Mutating a nanobody against Bergeyella zoohelcum arsenate reductase

Target, arsenate reductase from Bergeyella zoohelcum: MLRIYHNNRCSKSRAAKEALTLCNMPFETVEYLNTPLTAEQIKTLFRKMNGVTVRDLCREKLSETATDEEIFQFLAENPKALQRPIVEYGDKAIIGRPTELVEDFLKQISNE

Starting nanobody, numbered sequentially along the chain: QVQLQESGGGLEQAGDSLRLSCAASGLTSDRFIIGWFRQAPGKEREFVAYIIWSMGYTYYTNSVKGRFTISRDNAKNTVYLQMNSLKPEDTAVYYCARVRLFRDAENPSEYDYWGQGTQVTVSS

Computed backbone of the complex, before any changes:
């Protein structure tokens, strides 16, 4: 149920995974650089997020005219461009940057 | 258009306190971070502290922890940097800046709006 979309070469992604470990809840790690997400999988994650734009999912500069659909496809084809980490629990997900957002998310789901 | 205006800089003696203000206008959401950076003559702009606007969470560089406090006043759209126990090494131009969430808030190159800067000088 709890899942982290993880890049071990990224300090913020490592910090988020450490926070998940310390909260003592079982979680699954998705190494999205090894097993890239499809555009549909990325859309599904986005629909679980609040206060996030499609452009927030991308680390790289995008054309000002790029559509949401084009961005989803770009991220599926270029997994290194996906913003990380992403933490997912049930029907909710967040981008864990800065790391304080992960800590806040874990508090919220532990109170449910 | 987001605009940021620092104020409150001045000349102080070591051990003194000073409070900087960063007045923000043109904010269209609360999904951002306000950071303070400083630049001493001949040096690169370095991170001091940030605050996540919507949540109030704060983070500080090691050299200012316990001495500086960042805070916000939502009603005035203003961020403060309270600088206690000032040292000559704190002498710099202090800048406030804004970055949207989900970026590297310690990295000055990530910030999209900057104030003009306010000079803080600390004599021994």
């Amino acid at each position: 149920m709890l899942r982290i979309y993880h890049n071990n070469r990224c300090s913020k992604s490592r910090a988020a995974k450490e926070a998940l470990t310390l909260c003592n809840m079982p979680f699954e790690t998705v190494e999205y650089l090894n097993t890239p997400l499809t555009a549909e999988q990325i859309k599904t994650l986005f629909r679980k997020m609040n206060g996030v734009t499609v452009r927030d999912l991308c680390r790289e500069k995008l054309s000002e005219t790029a559509t949401d659909e084009e961005i989803f496809q770009f991220l599926a084809e270029n997994p290194k461009a996906l913003q990380r980490p992403i933490v997912e629990y049930g029907d909710k997900a967040i981008i864990g940057r800065p790391t304080e957002l992960v800590e806040d998310f874990l508090k919220q789901i532990s109170n449910e | 258009q987001v605009q940021l205006q620092e104020s409150g800089g001045g000349l102080e003696q070591a051990g003194d306190s000073l409070r900087l203000s960063c007045a923000a206008s043109g904010l269209t959401s609360d999904r951002f971070i306000i950071g303070w950076f400083r630049q001493a003559p001949g040096k690169e702009r370095e991170f001091v502290a940030y605050i996540i606007w919507s949540m109030g969470y704060t983070y500080y560089t090691n050299s200012v922890k316990g001495r500086f406090t960042i805070s916000r006043d939502n009603a005035k759209n203003t961020v403060y940097l309270q600088m206690n126990s000032l040292k000559p090494e704190d002498t710099a131009v202090y800048y406030c800046a804004r970055v949207r969430l989900f970026r590297d808030a310690e990295n000055p190159s990530e910030y999209d709006y900057w104030g003009q800067g306010t000079q803080v000088t600390v004599s021994s």

All structures and effects on binding described here were predicted by a model, and none was measured in a lab.

Variant 1. Two CDR3 mutations came together: glycine in place of Phe102 and glutamate in place of Asp104. Phe102 had rested against the target's Val52, Asp56, Ile95 and Leu101, with its backbone hydrogen bonded to Gln83 and the Arg97 backbone, while the nanobody's Asp104 only grazed target Arg97. By the model, the variant was less likely to bind than the starting design, which remained the baseline. Gly102 kept the backbone bonds but lost all the side-chain packing. Glu104 formed salt bridges with target Lys12 and Arg97, and the nanobody's Leu101 met the target's Leu101. These gains probably could not make up for the missing ring, although the mutations were not tested separately.

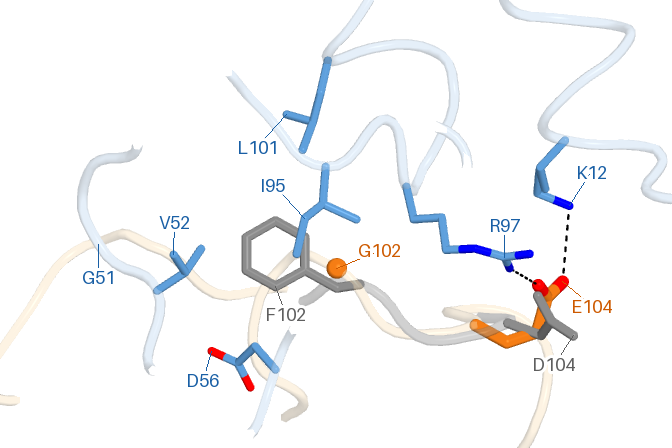
Glycine in place of Phe102 and glutamate in place of Asp104, with old side chains gray, new ones orange and target residues, including Lys12, Val52, Ile95 and Arg97, blue. Throughout, dashed lines are the polar contacts of just the one model drawn; some don't hold up in repeat predictions, and the text doesn't count them.

Variant 2. This one had methionine in place of Tyr50 in CDR2 and lysine in place of Leu101 in CDR3. Tyr50 had lain against target Pro98 and hydrogen bonded to Glu100, whereas Leu101 only brushed target Arg97 and Pro98. The model rated the pair far less likely to bind and could not place the nanobody with confidence. Methionine lacks tyrosine's ring and hydroxyl, and lysine would bring a positive charge near Arg97, so either could have been responsible.

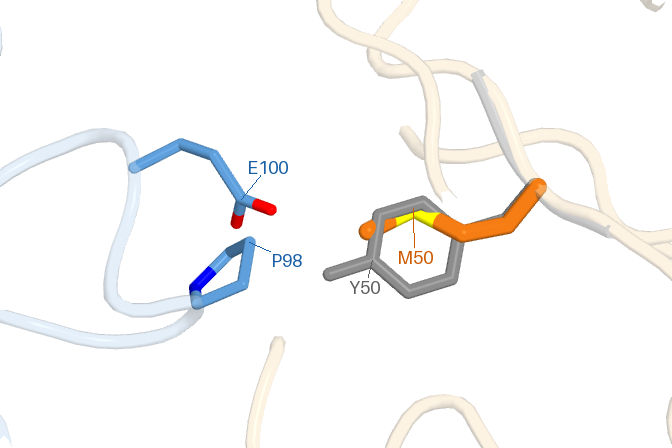
Methionine in place of Tyr50, overlaid on the earlier pose beside target Pro98 and Glu100.

Variant 3. The only mutation was isoleucine in place of Tyr57, a CDR2 residue that had packed against Glu100 and Asp104 on a target helix and hydrogen bonded to that aspartate. Binding became less likely, by the model. Ile57 still touched Glu100 but lost Asp104 altogether, while the two chains' Leu101 residues came into contact. The position seemed to need a side chain long enough to reach the aspartate and able to donate a hydrogen bond to it.

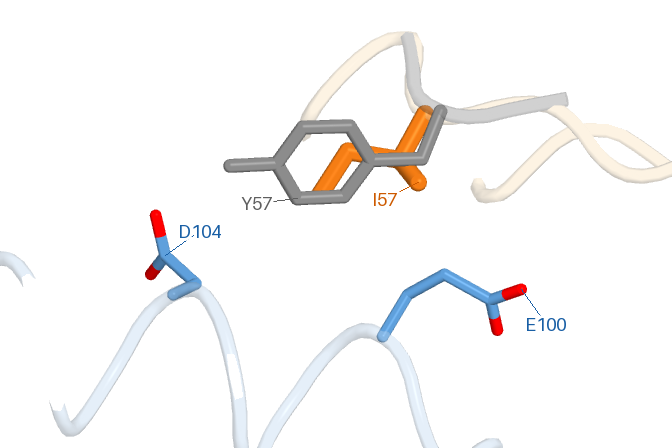
Isoleucine in place of Tyr57, with target Glu100 and Asp104.

Variant 4. CDR2 received phenylalanine in place of Tyr50 and threonine in place of Ile52. Both old residues had leaned on target Pro98, and Tyr50 also bonded to Glu100. The model judged this variant less likely to bind than the baseline. Both replacements still met Pro98, but phenylalanine had no hydroxyl to offer Glu100. Elsewhere, the nanobody's Ile33 left Pro98 and Met55 left target Asp104, while Arg31 gained a salt bridge to target Asp56 and Tyr57 reached target Leu101. The lost hydrogen bond and thinner nonpolar cover on the proline were both plausible causes.

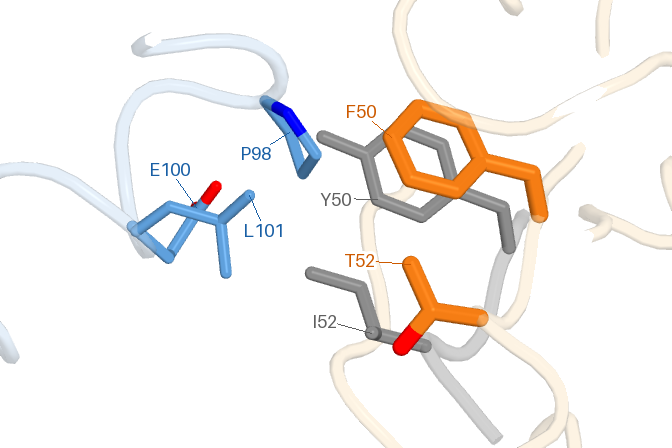
Phenylalanine in place of Tyr50 and threonine in place of Ile52, near target Pro98, Glu100 and Leu101.

Variant 5. Here the mutations were alanine in place of Tyr57 and tyrosine in place of Arg103. Tyr57 had spanned target Glu100 and Asp104, and Arg103, in CDR3, had hydrogen bonded to the backbone of target Cys58. According to the model, the result was less likely to bind. Ala57 touched only Glu100, and Tyr103 gave up the Cys58 bond for glancing contact with Arg97 and Pro98. The nanobody's Ile52 gained target Glu100, and Met55 lost target Leu101. Losing Asp104 fitted the explanation for variant 3, though removing the arginine may have contributed.

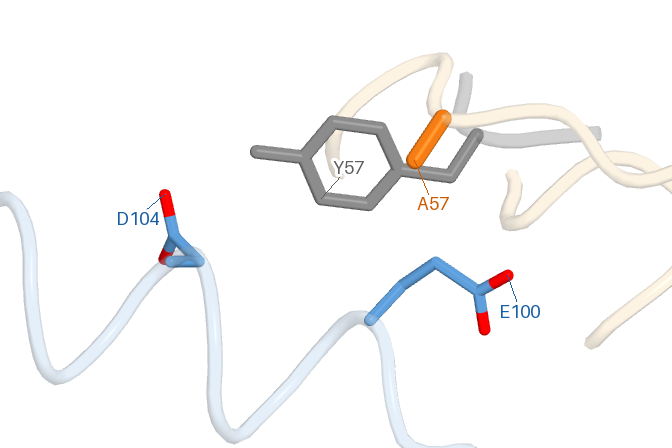
Alanine in place of Tyr57, with target Glu100 and Asp104.

Variant 6. CDR3 took glycine in place of Arg100 and valine in place of Glu106. Arg100 had formed a salt bridge with target Asp56, while Glu106 had hardly touched target Lys12. The predicted likelihood of binding fell sharply, and no reliable pose emerged. The missing salt bridge was the likelier cause, but glycine could also have loosened the loop, and valine's share was unknown.

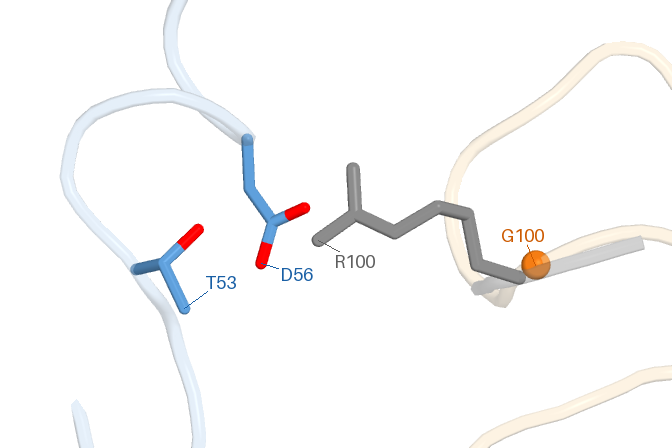
Glycine in place of Arg100, near target Thr53 and Asp56.

Variant 7. Methionine in place of Ile52 was paired with aspartate in place of Phe102. Ile52 had sat on target Pro98, and Phe102 had covered the target patch around Val52 and Ile95. This variant was much less likely to bind, by the model, which found no convincing arrangement of the two chains. Aspartate would put a negative charge against nonpolar side chains and next to target Asp56. That looked more damaging than exchanging one hydrophobic residue for another at position 52, though neither was tested alone.

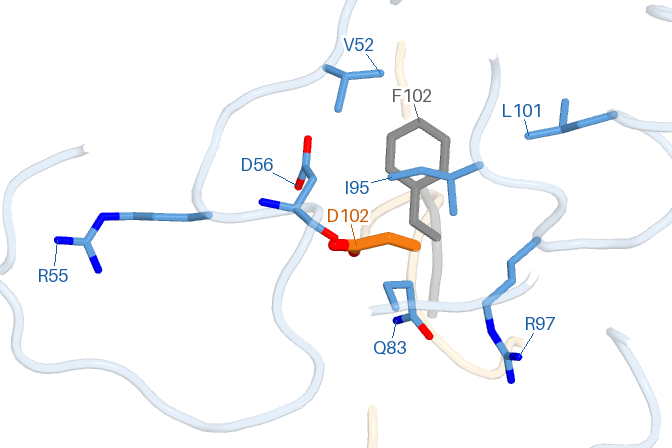
Aspartate in place of Phe102, overlaid on the earlier pose among target Val52, Asp56, Ile95 and Leu101.

Variant 8. A single CDR2 mutation put arginine in place of Tyr59, which had made only faint contact with target Glu100. The model found the variant more likely to bind, and it became the baseline. Arg59 formed a salt bridge with Glu100. The gain probably came from giving that acidic residue a long, positively charged partner at a position that had been contributing little.

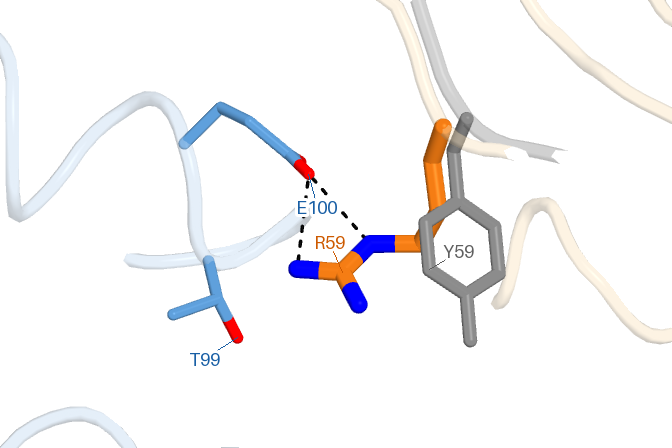
Arginine in place of Tyr59, beside target Thr99 and Glu100.

Variant 9. On the baseline with Arg59, the mutations were aspartate in place of Arg31 in CDR1 and leucine in place of Met55 in CDR2. Arg31 had hydrogen bonded to the backbone of target Gly51, and Met55 had touched target Leu101 and Asp104. Together they made binding more likely, by the model, and both were carried forward. Asp31 had no lasting contact with the target, and Leu55 kept only Asp104. The contacts did not explain the improvement, and neither mutation could be credited alone.

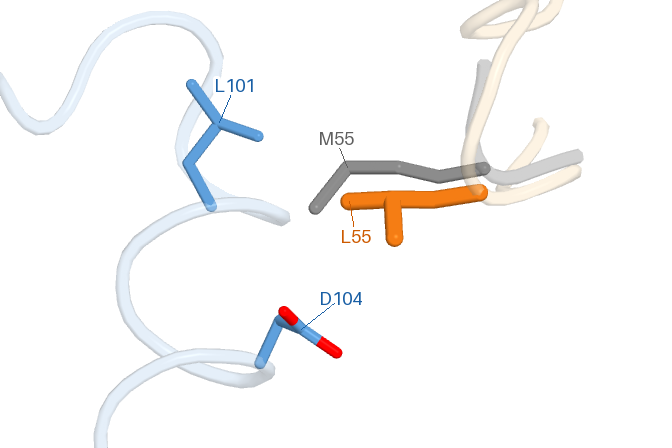
Leucine in place of Met55, with target Leu101 and Asp104.

Variant 10. Next came threonine in place of Ile33 in CDR1 and arginine in place of Tyr50. Both old side chains had pressed against target Pro98, and Tyr50 also packed against and bonded to Glu100. By the model, the variant was far less likely to bind, with no dependable pose. Arginine might seem a good match for Glu100, but Arg59 already paired with that residue. Making two of the proline's neighbors more polar probably spoiled the packing around it.

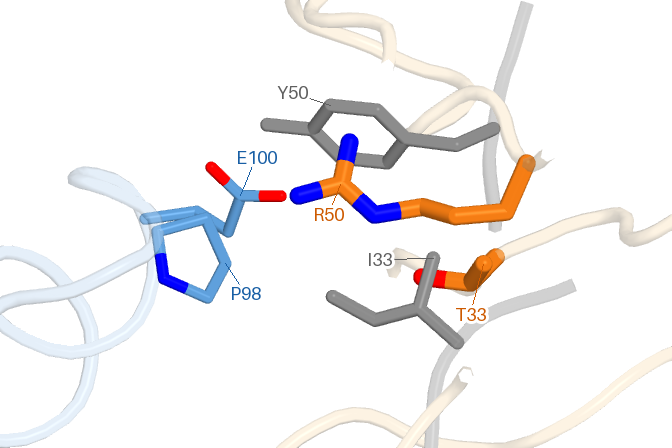
Arginine in place of Tyr50 and threonine in place of Ile33, near target Pro98 and Glu100.

Variant 11. Adjacent CDR3 positions received lysine in place of Leu101 and arginine in place of Phe102. Leu101 had lightly touched target Asp56, Arg97, Pro98 and Leu101, while Phe102 still lay on the Val52 and Ile95 patch. The model considered this variant much less likely to bind and did not settle on a pose. Despite the nearby Asp56, two positive charges were probably a poor fit for a largely nonpolar surface bordered by Arg97. Their separate effects were unknown.

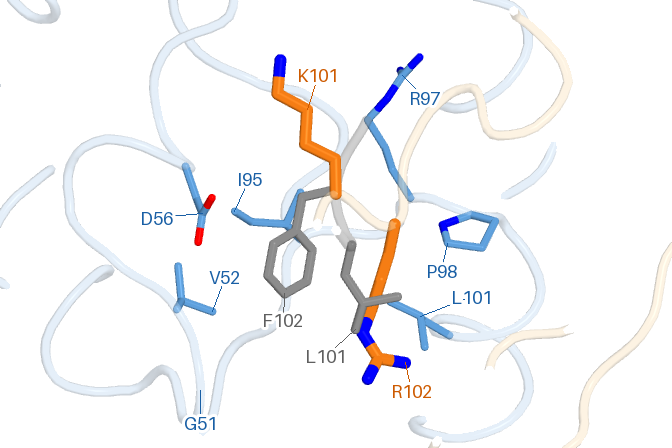
Arginine in place of Phe102 and lysine in place of Leu101, overlaid on the earlier pose near target Val52, Asp56, Ile95 and Arg97.

Variant 12. This variant had asparagine in place of Tyr50 and histidine in place of Tyr57. The first tyrosine had engaged target Pro98 and Glu100, and the second Glu100 and Asp104. Binding was far less likely, by the model. His57 reproduced the old contacts, including the hydrogen bond to Asp104, but Asn50 made no stable contact. That pointed toward position 50, where asparagine was probably too short, without proving histidine harmless.

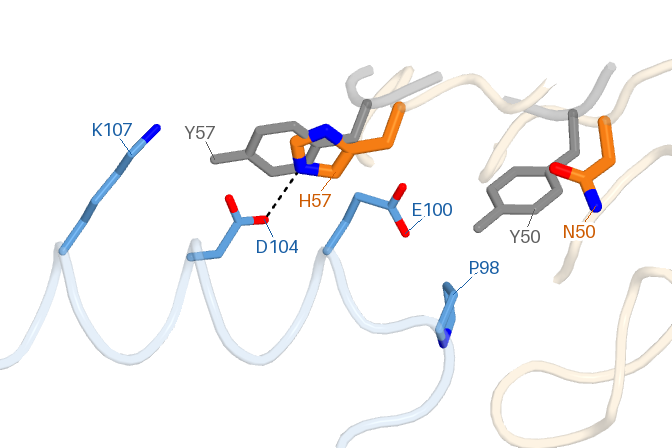
Histidine in place of Tyr57 and asparagine in place of Tyr50, with target Pro98, Glu100 and Asp104.

Variant 13. The lone mutation was leucine in place of Ile33, which had rested on target Pro98. The model rated it about as likely to bind as the baseline, and it was not kept. Leu33 touched the same proline, suggesting that either of these equally sized hydrophobic side chains could serve.

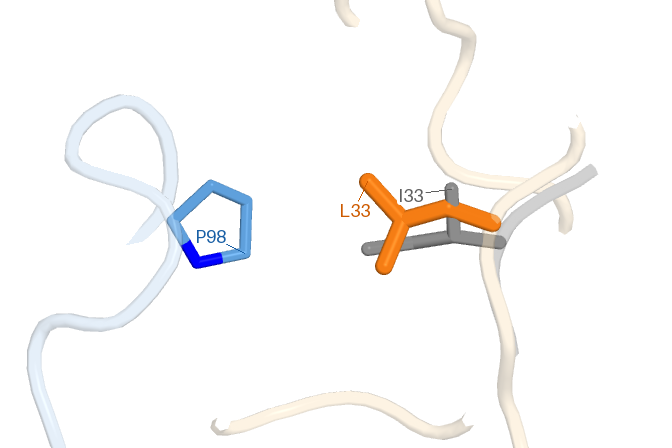
Leucine in place of Ile33, beside target Pro98.

Variant 14. Leucine in place of Ile33 appeared again, now with tryptophan in place of Phe102. Ile33 had touched target Pro98, and Phe102 had contacted target Val52, Asp56, Ile95 and Leu101. This combination was more likely to bind, by the model, and became the baseline with both mutations. Leu33 stayed on Pro98. Trp102 kept the backbone hydrogen bonds and most of the packing, trading target Leu101 for Gly51. Since leucine alone had made little difference, the gain most likely came from tryptophan, whose broader ring may have filled the patch better.

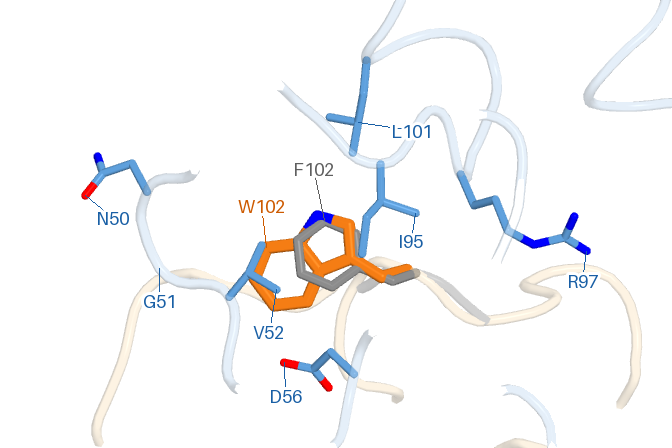
Tryptophan in place of Phe102, among target Gly51, Val52, Asp56, Ile95 and Arg97.

Variant 15. The new baseline received serine in place of Arg100, which had both packed against target Asp56 and formed a salt bridge with it. The model scored the variant as far less likely to bind. Ser100, short and uncharged, held no consistent contact with the target. This single mutation isolated the importance of Arg100 and supported the salt-bridge explanation for variant 6.

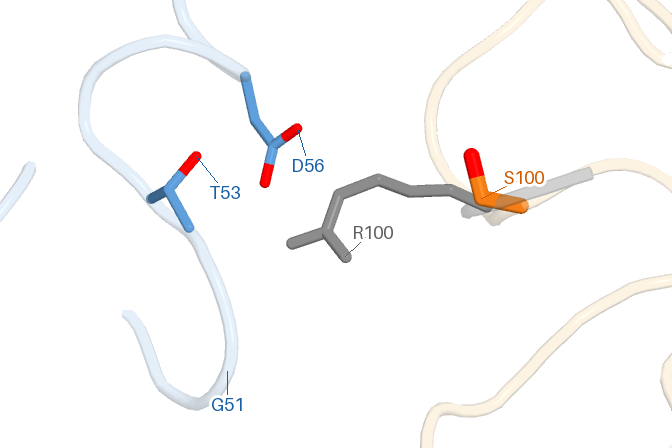
Serine in place of Arg100, near target Gly51, Thr53 and Asp56.

Variant 16. The mutations were tryptophan in place of Tyr50 and aspartate in place of Ile52. Both old residues had packed against target Pro98, with Tyr50 also holding Glu100. By the model, the pair was much less likely to bind. Trp50 kept Pro98 but lost Glu100, and Asp52 merely skimmed target Leu101. Leu33 also left the proline, Leu55 came off target Asp104 and Tyr57 lost its hydrogen bond there, although Arg103 bonded to the target's Cys58 backbone. Extra bulk at position 50, a negative charge near the acidic helix, or both may have displaced CDR2.

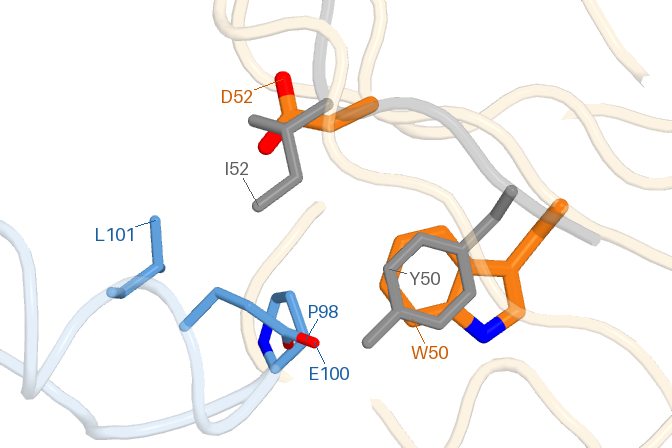
Tryptophan in place of Tyr50 and aspartate in place of Ile52, with target Pro98, Glu100 and Leu101.

The best design overall was variant 14, which differed from the start by Asp31, Leu33, Leu55, Arg59 and Trp102. The model gave it a confident interface and rated it far more likely to bind than the starting nanobody.

Final sequence: QVQLQESGGGLEQAGDSLRLSCAASGLTSDDFLIGWFRQAPGKEREFVAYIIWSLGYTRYTNSVKGRFTISRDNAKNTVYLQMNSLKPEDTAVYYCARVRLWRDAENPSEYDYWGQGTQVTVSS

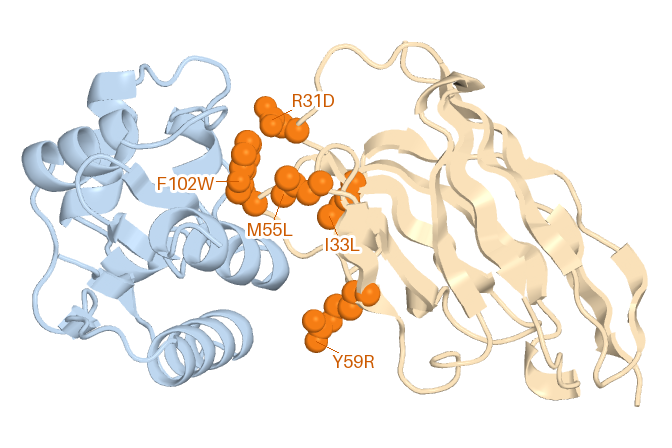
The final complex, with the target pale blue, the nanobody pale orange and the side chains that differ from the start as orange spheres.

Against this target, the predictions favored a CDR3 with a large aromatic residue at position 102, preferably tryptophan, on the Val52 and Ile95 patch, and Arg100 paired with target Asp56. In the final model, the nanobody's Arg103 also formed a salt bridge with Asp56, and its Asp104 formed one with target Lys12. Around target Pro98, the predictions favored leucine or isoleucine at position 33, isoleucine at 52 and tyrosine at 50, whose hydroxyl could reach Glu100. The target's acidic helix was best served by Arg59 opposite Glu100 and a long hydrogen bond donor, Tyr57, opposite Asp104, with Leu55 alongside.

The clearest things to avoid, by the model, were shortening Arg100 and putting a small or purely nonpolar side chain at position 57. Every variant that replaced Tyr50 or Ile52, added lysine at 101, or put glycine or a charge at 102 was also predicted to be less likely to bind, though each of those lessons rested on paired mutations.